Student: The target is a histidine triad protein from Betaproteobacteria: MSDCELCIRSTLPILWQNKTFRIVLVNNQNIRGYLRLELIDHVKEIHHLTPAIQSEMYKIINIIEQIITDIYKPEKINLASLGNKTPHLHWHIIARFMNDNFFPESIWADPVRHNKFENSIDEINQLKQQLDLNLNH

The starting nanobody, numbered sequentially rather than by an antibody scheme, is: QVQLVESGGGLVQSGDSLRLSCTASGRLDDFFNAGWYRQAPGKRRELVADILSESNIIYADSVKGRFTISRDNTKDTVYLQMNSLKPEDTAVYYCNAMLLLTAEHYWGKGTQVTVSS

The predicted pose of the binder on its target:
């Protein structure tokens, strides 16, 4: 196992996990409704995955989007899979609000506002419950 | 602010069982994840078992089928039942809890488990 940050146990809360994927809450960036879908194995690119795993990945992303929509009622959901710093396949799944600190730019731009934008305990518990109900283990 | 206290460690022979307990100074309902880690001399601390939810429990491959984690919210206590112990299970075992809202980890002081051959 190399110096890959995602190959070690996350210091962020794990909301859900199966043999192939885990879902973590990114709660340390003042962004409400920000989840990561991470591959457990160190795989660099989508096309290195079997078609079955690619299909499972897409189904999970769709379920996460619906759960975020139901809980947070965002203006839009952003999806991004980057990996220049950490070439271990993962997705950012981000609720966006017109009054969030970056809208309409990406969360990787300079902020244009400085509001507190935190998850509540109730929102986090709903995320856990809905992920458990809607995803196979 | 939250204190975790482990108990139940000791010296046992290969094949024996031990049950570890971890009691929190606050309600365990406030913890999002609760689990057990271990650290053998000269090695990194590793996950043993973690309760994500009632239906989602993670075990290290090396302990699957032998160890069972459970939680009793009425006693604010997390248990690790360790069966069929092996010398390679020798380590200091640490209780861990993570508060969801802050992502803060709380660690117990650890309890020594030594398994002789």
């Amino acid at each position: 196992m190399s110096d890959c940050e995602l190959c070690i146990r996350s210091t962020l809360p794990i909301l859900w996990q199966n043999k192939t994927f885990r879902i973590v809450l990114v709660n340390n960036q003042n962004i409400r409704g920000y989840l990561r879908l991470e591959l457990i194995d160190h795989v660099k690119e989508i096309h290195h995955l079997t078609p079955a795993i690619q299909s499972e990945m897409y189904k999970i992303i769709n379920i996460i989007e619906q759960i975020i929509t139901d809980i947070y009622k965002p203006e839009k959901i952003n999806l991004a899979s980057l990996g220049n710093k950490t070439p271990h396949l993962h997705w950012h799944i981000i609720a966006r609000f017109m009054n969030d600190n970056f809208f309409p730019e990406s969360i990787w731009a300079d902020p244009v506002r400085h509001n507190k934008f935190e998850n509540s305990i109730d929102e986090i518990n709903q995320l856990k419950q809905q992920l458990d109900l809607n995803l196979n283990h | 602010q939250v204190q975790l206290v482990e108990s139940g460690g000791g010296l046992v022979q290969s094949g024996d069982s031990l049950r570890l307990s971890c009691t929190a100074s606050g309600r365990l309902d406030d913890f999002f994840n609760a689990g057990w880690y271990r650290q053998a001399p000269g090695k990194r601390r590793e996950l043993v078992a973690d309760i994500l939810s009632e239906s989602n429990i993670i075990y290290a491959d090396s302990v699957k089928g032998r160890f069972t984690i459970s939680r009793d919210n009425t006693k604010d206590t997390v248990y690790l039942q360790m069966n069929s112990l092996k010398p390679e299970d020798t380590a200091v075992y640490y209780c861990n809890a993570m508060l969801l809202l802050t992502a803060e980890h709380y660690w117990g002081k650890g309890t020594q488990v030594t398994v002789s051959s």

Tutor: All structures and binding effects here are computed predictions, not measurements.

Student: Is the nanobody with p.Ser53Arg, p.Ile58His and p.Thr102Gln a stronger binder?

Tutor: No, it is predicted to be weaker. In the starting design, our baseline, Ser53 hydrogen-bonds to target Asp132, Ile58 rests against target Gln17, and Thr102 grazes target Asn27. The variant cannot be placed reliably, so disruption of these contacts is only an inference.

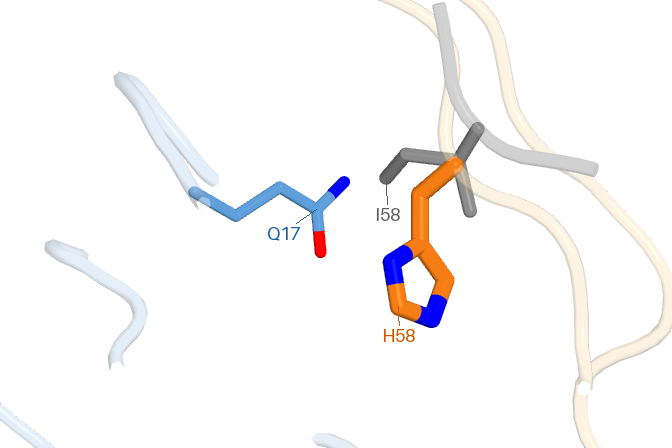
Binder p.Ile58His beside target Gln17, with the old side chain gray, the new one orange and the target blue. Only one of the repeated predictions is pictured each time, with dashes for its possible hydrogen bonds; the discussion ignores those that don't recur across predictions.

Student: Do p.Leu52Tyr and p.Leu100Val make it a weaker binder?

Tutor: Yes, weaker in the prediction. Binder Leu52 lies against target Ile14 and Trp16, and Leu100 against target Ile124. Tyrosine may be too bulky and valine too short for these hydrophobic sites, but no dependable pose confirms that.

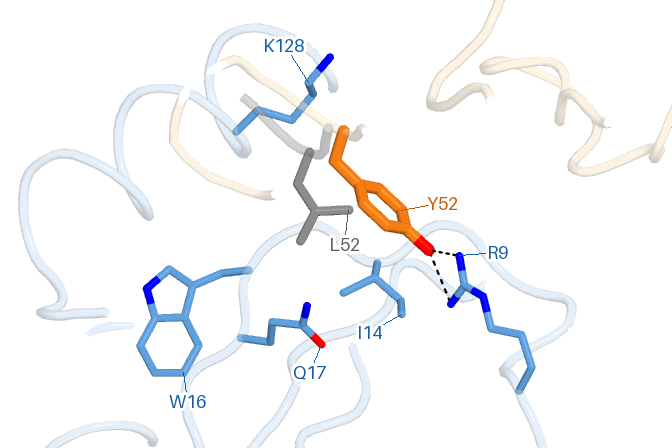
Binder p.Leu52Tyr near target Ile14 and Trp16.

Student: Determine whether binding rises after p.Leu52His and p.Ser53Arg.

Tutor: No, predicted binding falls. The new contacts are uncertain, but polar histidine may suit target Ile14 and Trp16 less than leucine does, and arginine may crowd serine's place by target Asp132.

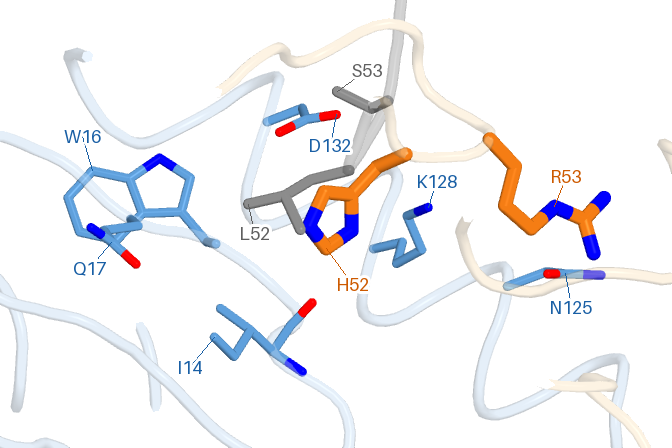
Binder p.Leu52His and p.Ser53Arg, overlaid on the baseline pose, near target Trp16 and Asp132.

Student: Claim: the p.Leu52Ala, p.Ser55Arg variant binds better than the baseline. Agree or disagree?

Tutor: Disagree; it is predicted to bind worse, with no clear pose. Alanine probably gives up leucine's packing against target Ile14 and Trp16. Binder Ser55 only brushes target Asp132 and His137, so it has little contact to lose.

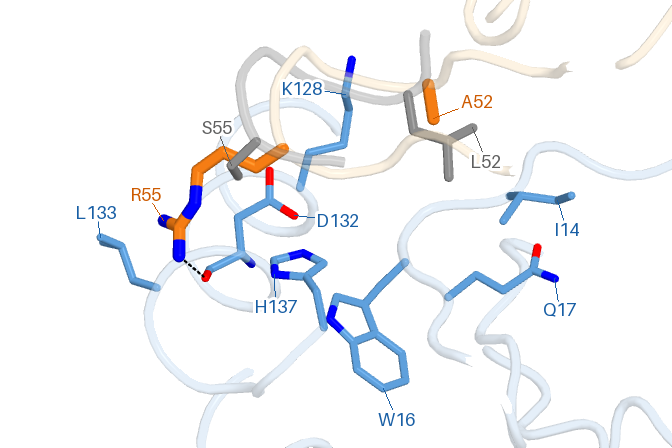
Binder p.Leu52Ala and p.Ser55Arg near target Ile14, Trp16 and Asp132.

Student: Is the variant with p.Phe32Met, p.Asp50Gln, p.Ser53Lys and p.Ala103Met stronger?

Tutor: No, it is modelled as weaker, and its placement is unresolved. Much is at risk: Phe32's packing against target Pro13, Leu15, Ile124 and Lys128, Asp50's salt bridge to target Arg9, Ser53's bond to target Asp132, and Ala103's fit against target Pro13.

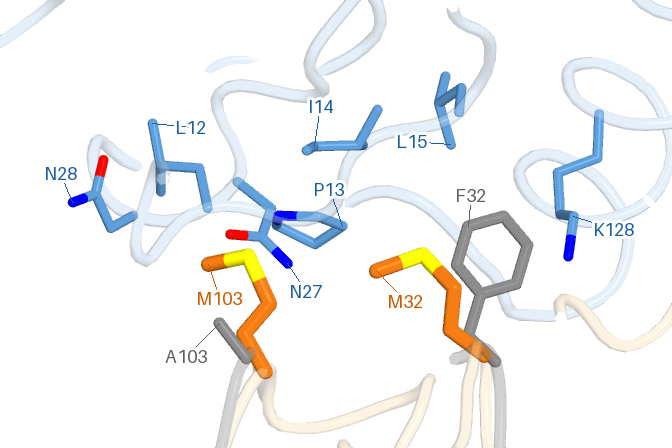
Binder p.Phe32Met and p.Ala103Met, overlaid on the baseline pose, near target Pro13 and Leu15.

Student: Do p.Leu52Ile, p.Asn56Phe and p.His105Ala weaken binding?

Tutor: Yes, computed binding is weaker, without a trustworthy pose. Binder Asn56 hydrogen-bonds to the backbone of target Gln17, which a phenylalanine side chain cannot do. That is a plausible cause, since isoleucine keeps position 52 hydrophobic and His105 only skims target Thr11.

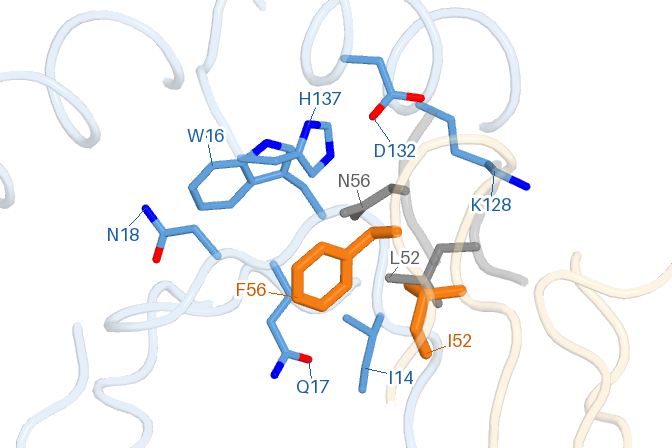
Binder p.Asn56Phe and p.Leu52Ile near target Ile14 and Gln17.

Student: Determine whether binding rises after p.Leu52Ile and p.Leu101Gly.

Tutor: Yes, predicted binding rises, and this becomes the baseline. Ile52 keeps contact with target Ile14 and Lys128 but not Trp16, while Gly101 gives up target Ile121. Those losses do not explain the gain, which may arise elsewhere: binder Asn33 now packs against target Ile14, Tyr37 against target Arg9, and Arg44 forms a salt bridge with target Asp3.

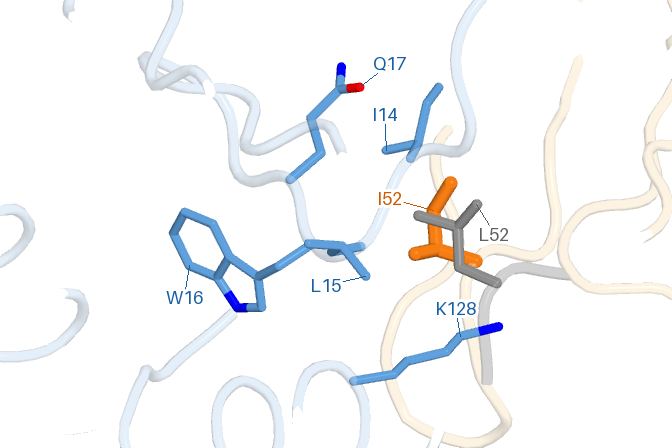
Binder p.Leu52Ile near target Ile14, Trp16 and Lys128.

Student: Claim: adding p.Leu99Asp, p.Leu100Ile and p.Gly101Leu beats the baseline. Agree or disagree?

Tutor: Agree, it is predicted to bind better, and all three carry forward. Restored Leu101 covers target Ile121 and Ile124, and its backbone bonds to target Asn27. Ile100 moves from target Ile124 to Pro13, which Asp99 just reaches. In CDR1, Phe32 loses packing, but Phe31 gains target Ile121 and Asn125, and Asp30's backbone bonds to target Lys128. The two loops seem to share the target's hydrophobic helix face more effectively.

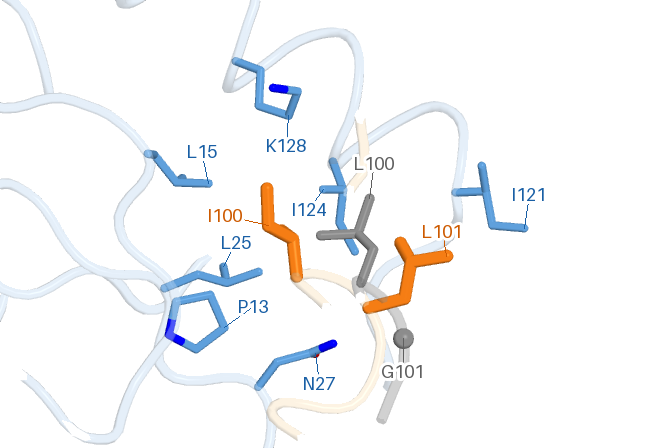
Binder p.Leu100Ile and p.Gly101Leu near target Pro13, Ile121 and Ile124.

Student: Is the p.Asn33Tyr, p.Met98Trp, p.Ile100Val variant a stronger binder?

Tutor: No, it is predicted to be far weaker, with no reliable placement. Binder Asn33 bonds to target Ile14's backbone, Met98 lies along target Thr11 to Pro13, and Ile100 meets that same proline. Large rings may not fit so near this loop.

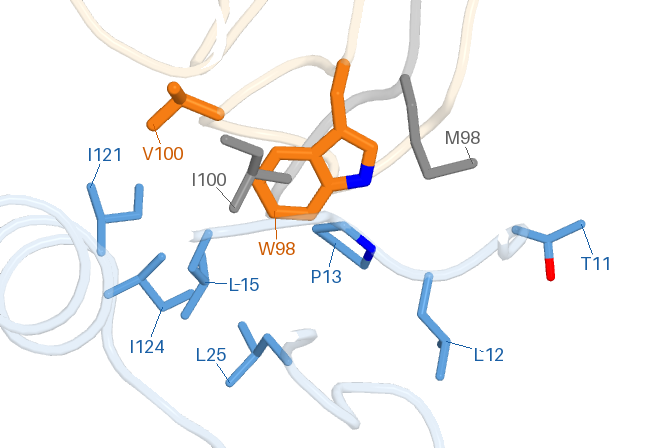
Binder p.Met98Trp and p.Ile100Val near target Leu12 and Pro13.

Student: Do p.Phe31Leu, p.Asp50Gln and p.Ile100Arg make it weaker?

Tutor: Yes, modelled binding weakens. Leu31 loses phenylalanine's hold on target Ile121, Ile124 and Asn125, and Arg100 leaves target Pro13. Gln50 hydrogen-bonds to target Arg9, Arg100 to target Asn125, and binder Phe32 regains packing, but these apparently do not repay the lost hydrophobic contact.

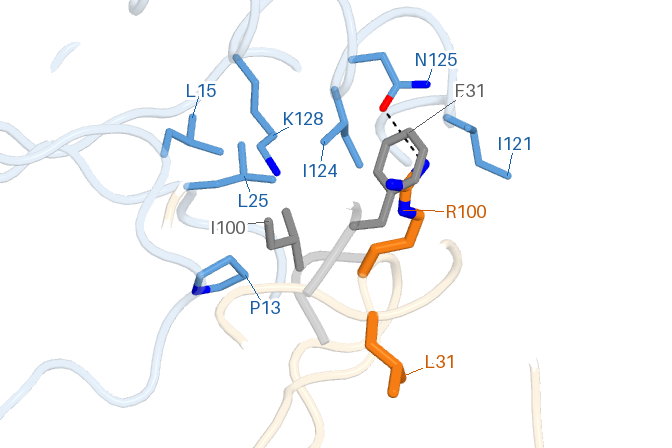
Binder p.Ile100Arg and p.Phe31Leu near target Pro13, Ile124 and Asn125.

Student: Determine whether binding rises after p.Asp30Tyr, p.Phe31Leu, p.Asn33Ala and p.Leu101Ile.

Tutor: No, predicted binding falls sharply. All three CDR1 positions disengage, giving up helix packing and bonds to target Lys128 and Ile14. Ile101 keeps target Ile121 and Asn27 but cedes target Ile124 to binder Ile100. The CDR1 losses probably dominate.

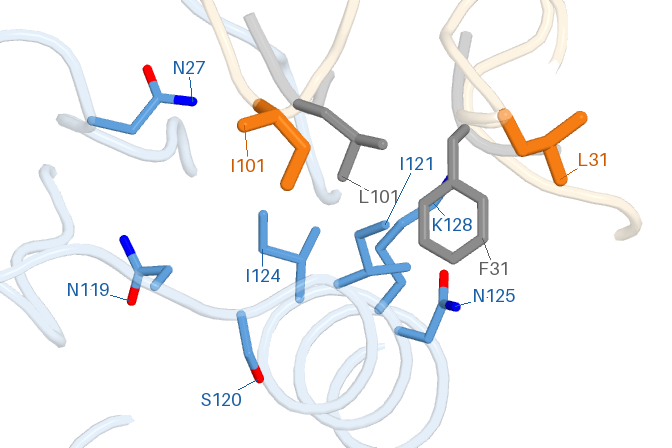
Binder p.Leu101Ile and p.Phe31Leu near target Ile121 and Ile124.

Student: Claim: p.Asp30His, p.Met98Lys and p.Ile100Glu improve on the baseline. Agree or disagree?

Tutor: Disagree; computed binding is far worse. No pose is convincing, but binder Met98 and Ile100 both pack against target Pro13, and burying charges beside that nonpolar ring is likely costly.

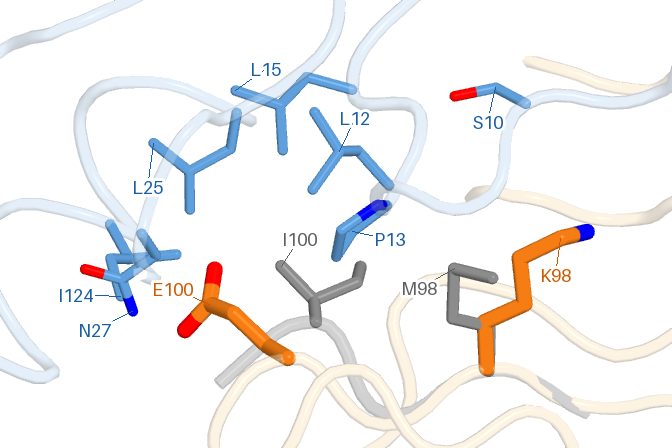
Binder p.Ile100Glu and p.Met98Lys, overlaid on the baseline pose, near target Leu12 and Pro13.

Student: Is the variant with p.Phe31Tyr, p.Ser53Arg and p.Ile58Val stronger?

Tutor: No, it is predicted to be much weaker. Tyr31 hydrogen-bonds to target Asn125 but leaves target Ile121 and Ile124. Arg53 makes a salt bridge with target Asp132, yet approaches the target's positive Lys128, so repulsion may offset the attraction. Val58 retains contact with target Gln17.

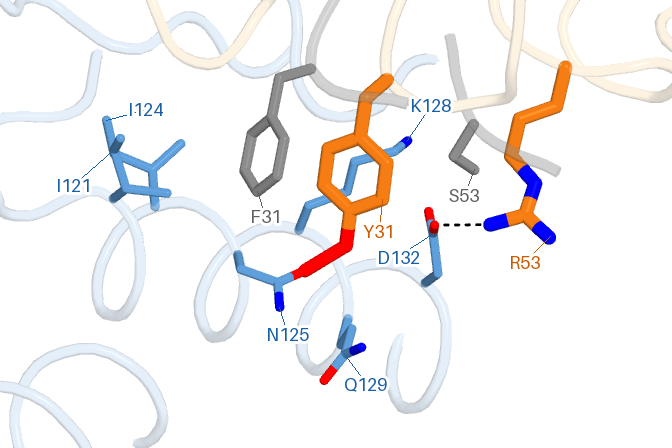
Binder p.Phe31Tyr and p.Ser53Arg near target Asn125, Lys128 and Asp132.

Student: Do p.Phe31Asp, p.Asn33Leu and p.Asp99Asn weaken binding?

Tutor: Yes, the prediction is weaker binding. Of phenylalanine's three partners, Asp31 keeps only target Ile121. Leu33 touches target Pro13 but cannot supply asparagine's bond to target Ile14, and Asn99 has no lasting contact. Either CDR1 change could be responsible.

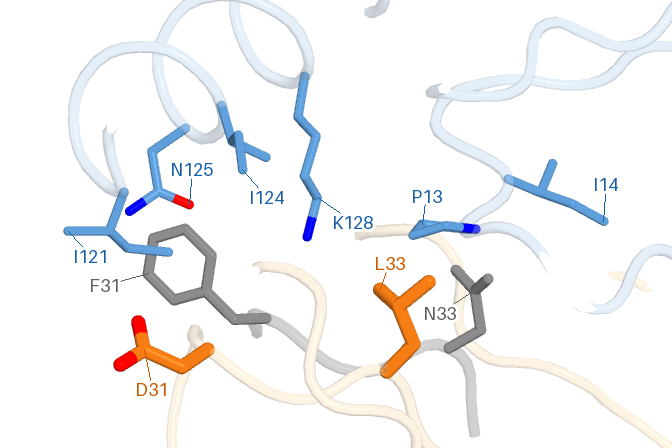
Binder p.Phe31Asp and p.Asn33Leu near target Pro13, Ile14 and Ile121.

Student: Determine whether binding rises after p.Phe31Lys and p.Ser55Arg.

Tutor: No, modelled binding falls. Lys31 also keeps only target Ile121, suggesting that neither charge replaces the ring's broad surface. Arg55 loses the hydrogen bond that Ser55 makes to target Asp132 in this baseline.

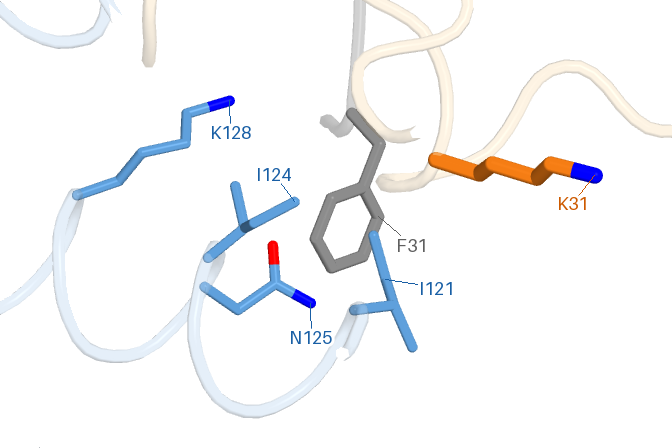
Binder p.Phe31Lys near target Ile121, Ile124 and Asn125.

Student: Claim: the p.Phe31Tyr, p.Ala103Phe variant binds better. Agree or disagree?

Tutor: Disagree; it is predicted to bind far worse. Phe103 reaches beyond target Pro13 to target Asn27 and Ile124, but the pose shifts, Tyr31 disengages, and Asp30 loses its bond to target Lys128. The added bulk may displace CDR1, though Tyr31 also accompanies a large drop without it.

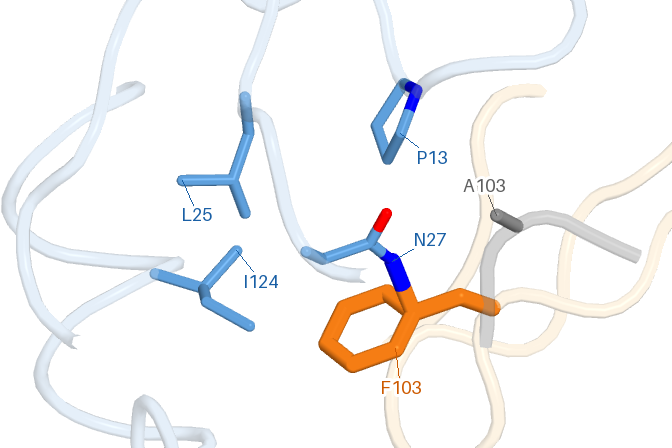
Binder p.Ala103Phe near target Pro13, Asn27 and Ile124.

Student: Is the variant with p.Ala34Val, p.Ser55Arg, p.Met98Gln and p.His105Phe stronger?

Tutor: Yes, it is predicted to be stronger and becomes the baseline. Gln98 keeps target Pro13 and trades methionine's other packing for a hydrogen bond to target Thr11's backbone, while Phe105 newly rests on that threonine. Arg55 packs against target Asp132 instead of hydrogen-bonding, and position 34 still makes no steady contact. A better grip on target Thr11 may explain the gain, but no substitution is isolated.

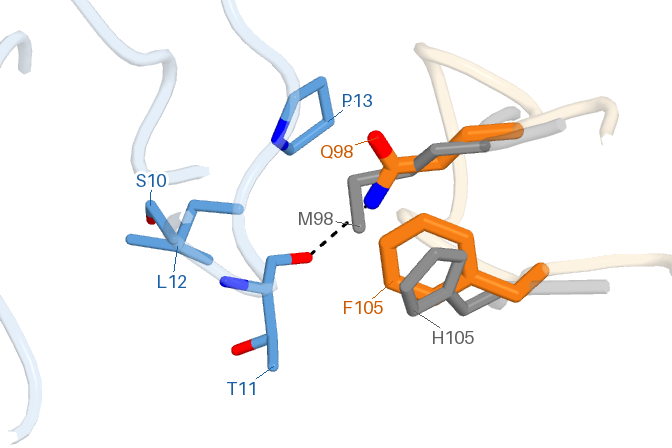
Binder p.Met98Gln and p.His105Phe near target Thr11 and Pro13.

Student: Do p.Ser53Ile, p.Arg55Tyr and p.Gln98Ser make it weaker?

Tutor: Yes, far weaker in the prediction. Ile53 loses the hydrogen bond to target Asp132, although Tyr55 supplies one. Ser98 bonds to target Arg9 instead of Thr11, and Ile100 loses contact with target Lys128. Hydrogen bonds here seem not to be interchangeable.

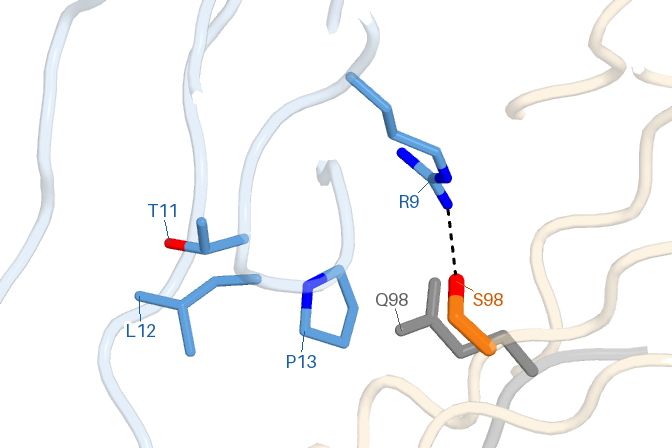
Binder p.Gln98Ser near target Arg9, Thr11 and Pro13.

Student: Which design is best overall?

Tutor: The one from step 17, predicted to bind far better than the start, with moderate confidence in its interface. It carries p.Ala34Val, p.Leu52Ile, p.Ser55Arg, p.Met98Gln, p.Leu99Asp, p.Leu100Ile and p.His105Phe: QVQLVESGGGLVQSGDSLRLSCTASGRLDDFFNVGWYRQAPGKRRELVADIISERNIIYADSVKGRFTISRDNTKDTVYLQMNSLKPEDTAVYYCNAQDILTAEFYWGKGTQVTVSS

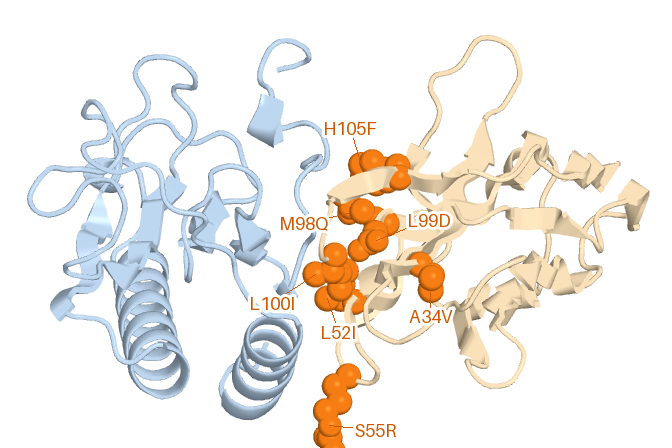
The final complex, with the target pale blue, the binder pale orange and side chains that differ from the start as orange spheres.

Student: What does this target want from a binder?

Tutor: The predictions favor hydrophobic cover on two patches: binder Phe31 and Leu101 on target Ile121 and Ile124, and binder Ile52, Ile100, Phe105 and a small Ala103 along target Thr11 to Leu15. Around these they favor well-placed polar groups: binder Asn33, Asn56 and Gln98 bonding to the target's backbone, Tyr37 and Asp50 meeting target Arg9, and a small Ser53 at target Asp132.

They disfavor variants that replace binder Phe31, Asn33 or Ser53, put charges at 98 or 100, or enlarge 103, even when new contacts appear. Every step combines substitutions, so each of these preferences remains an inference.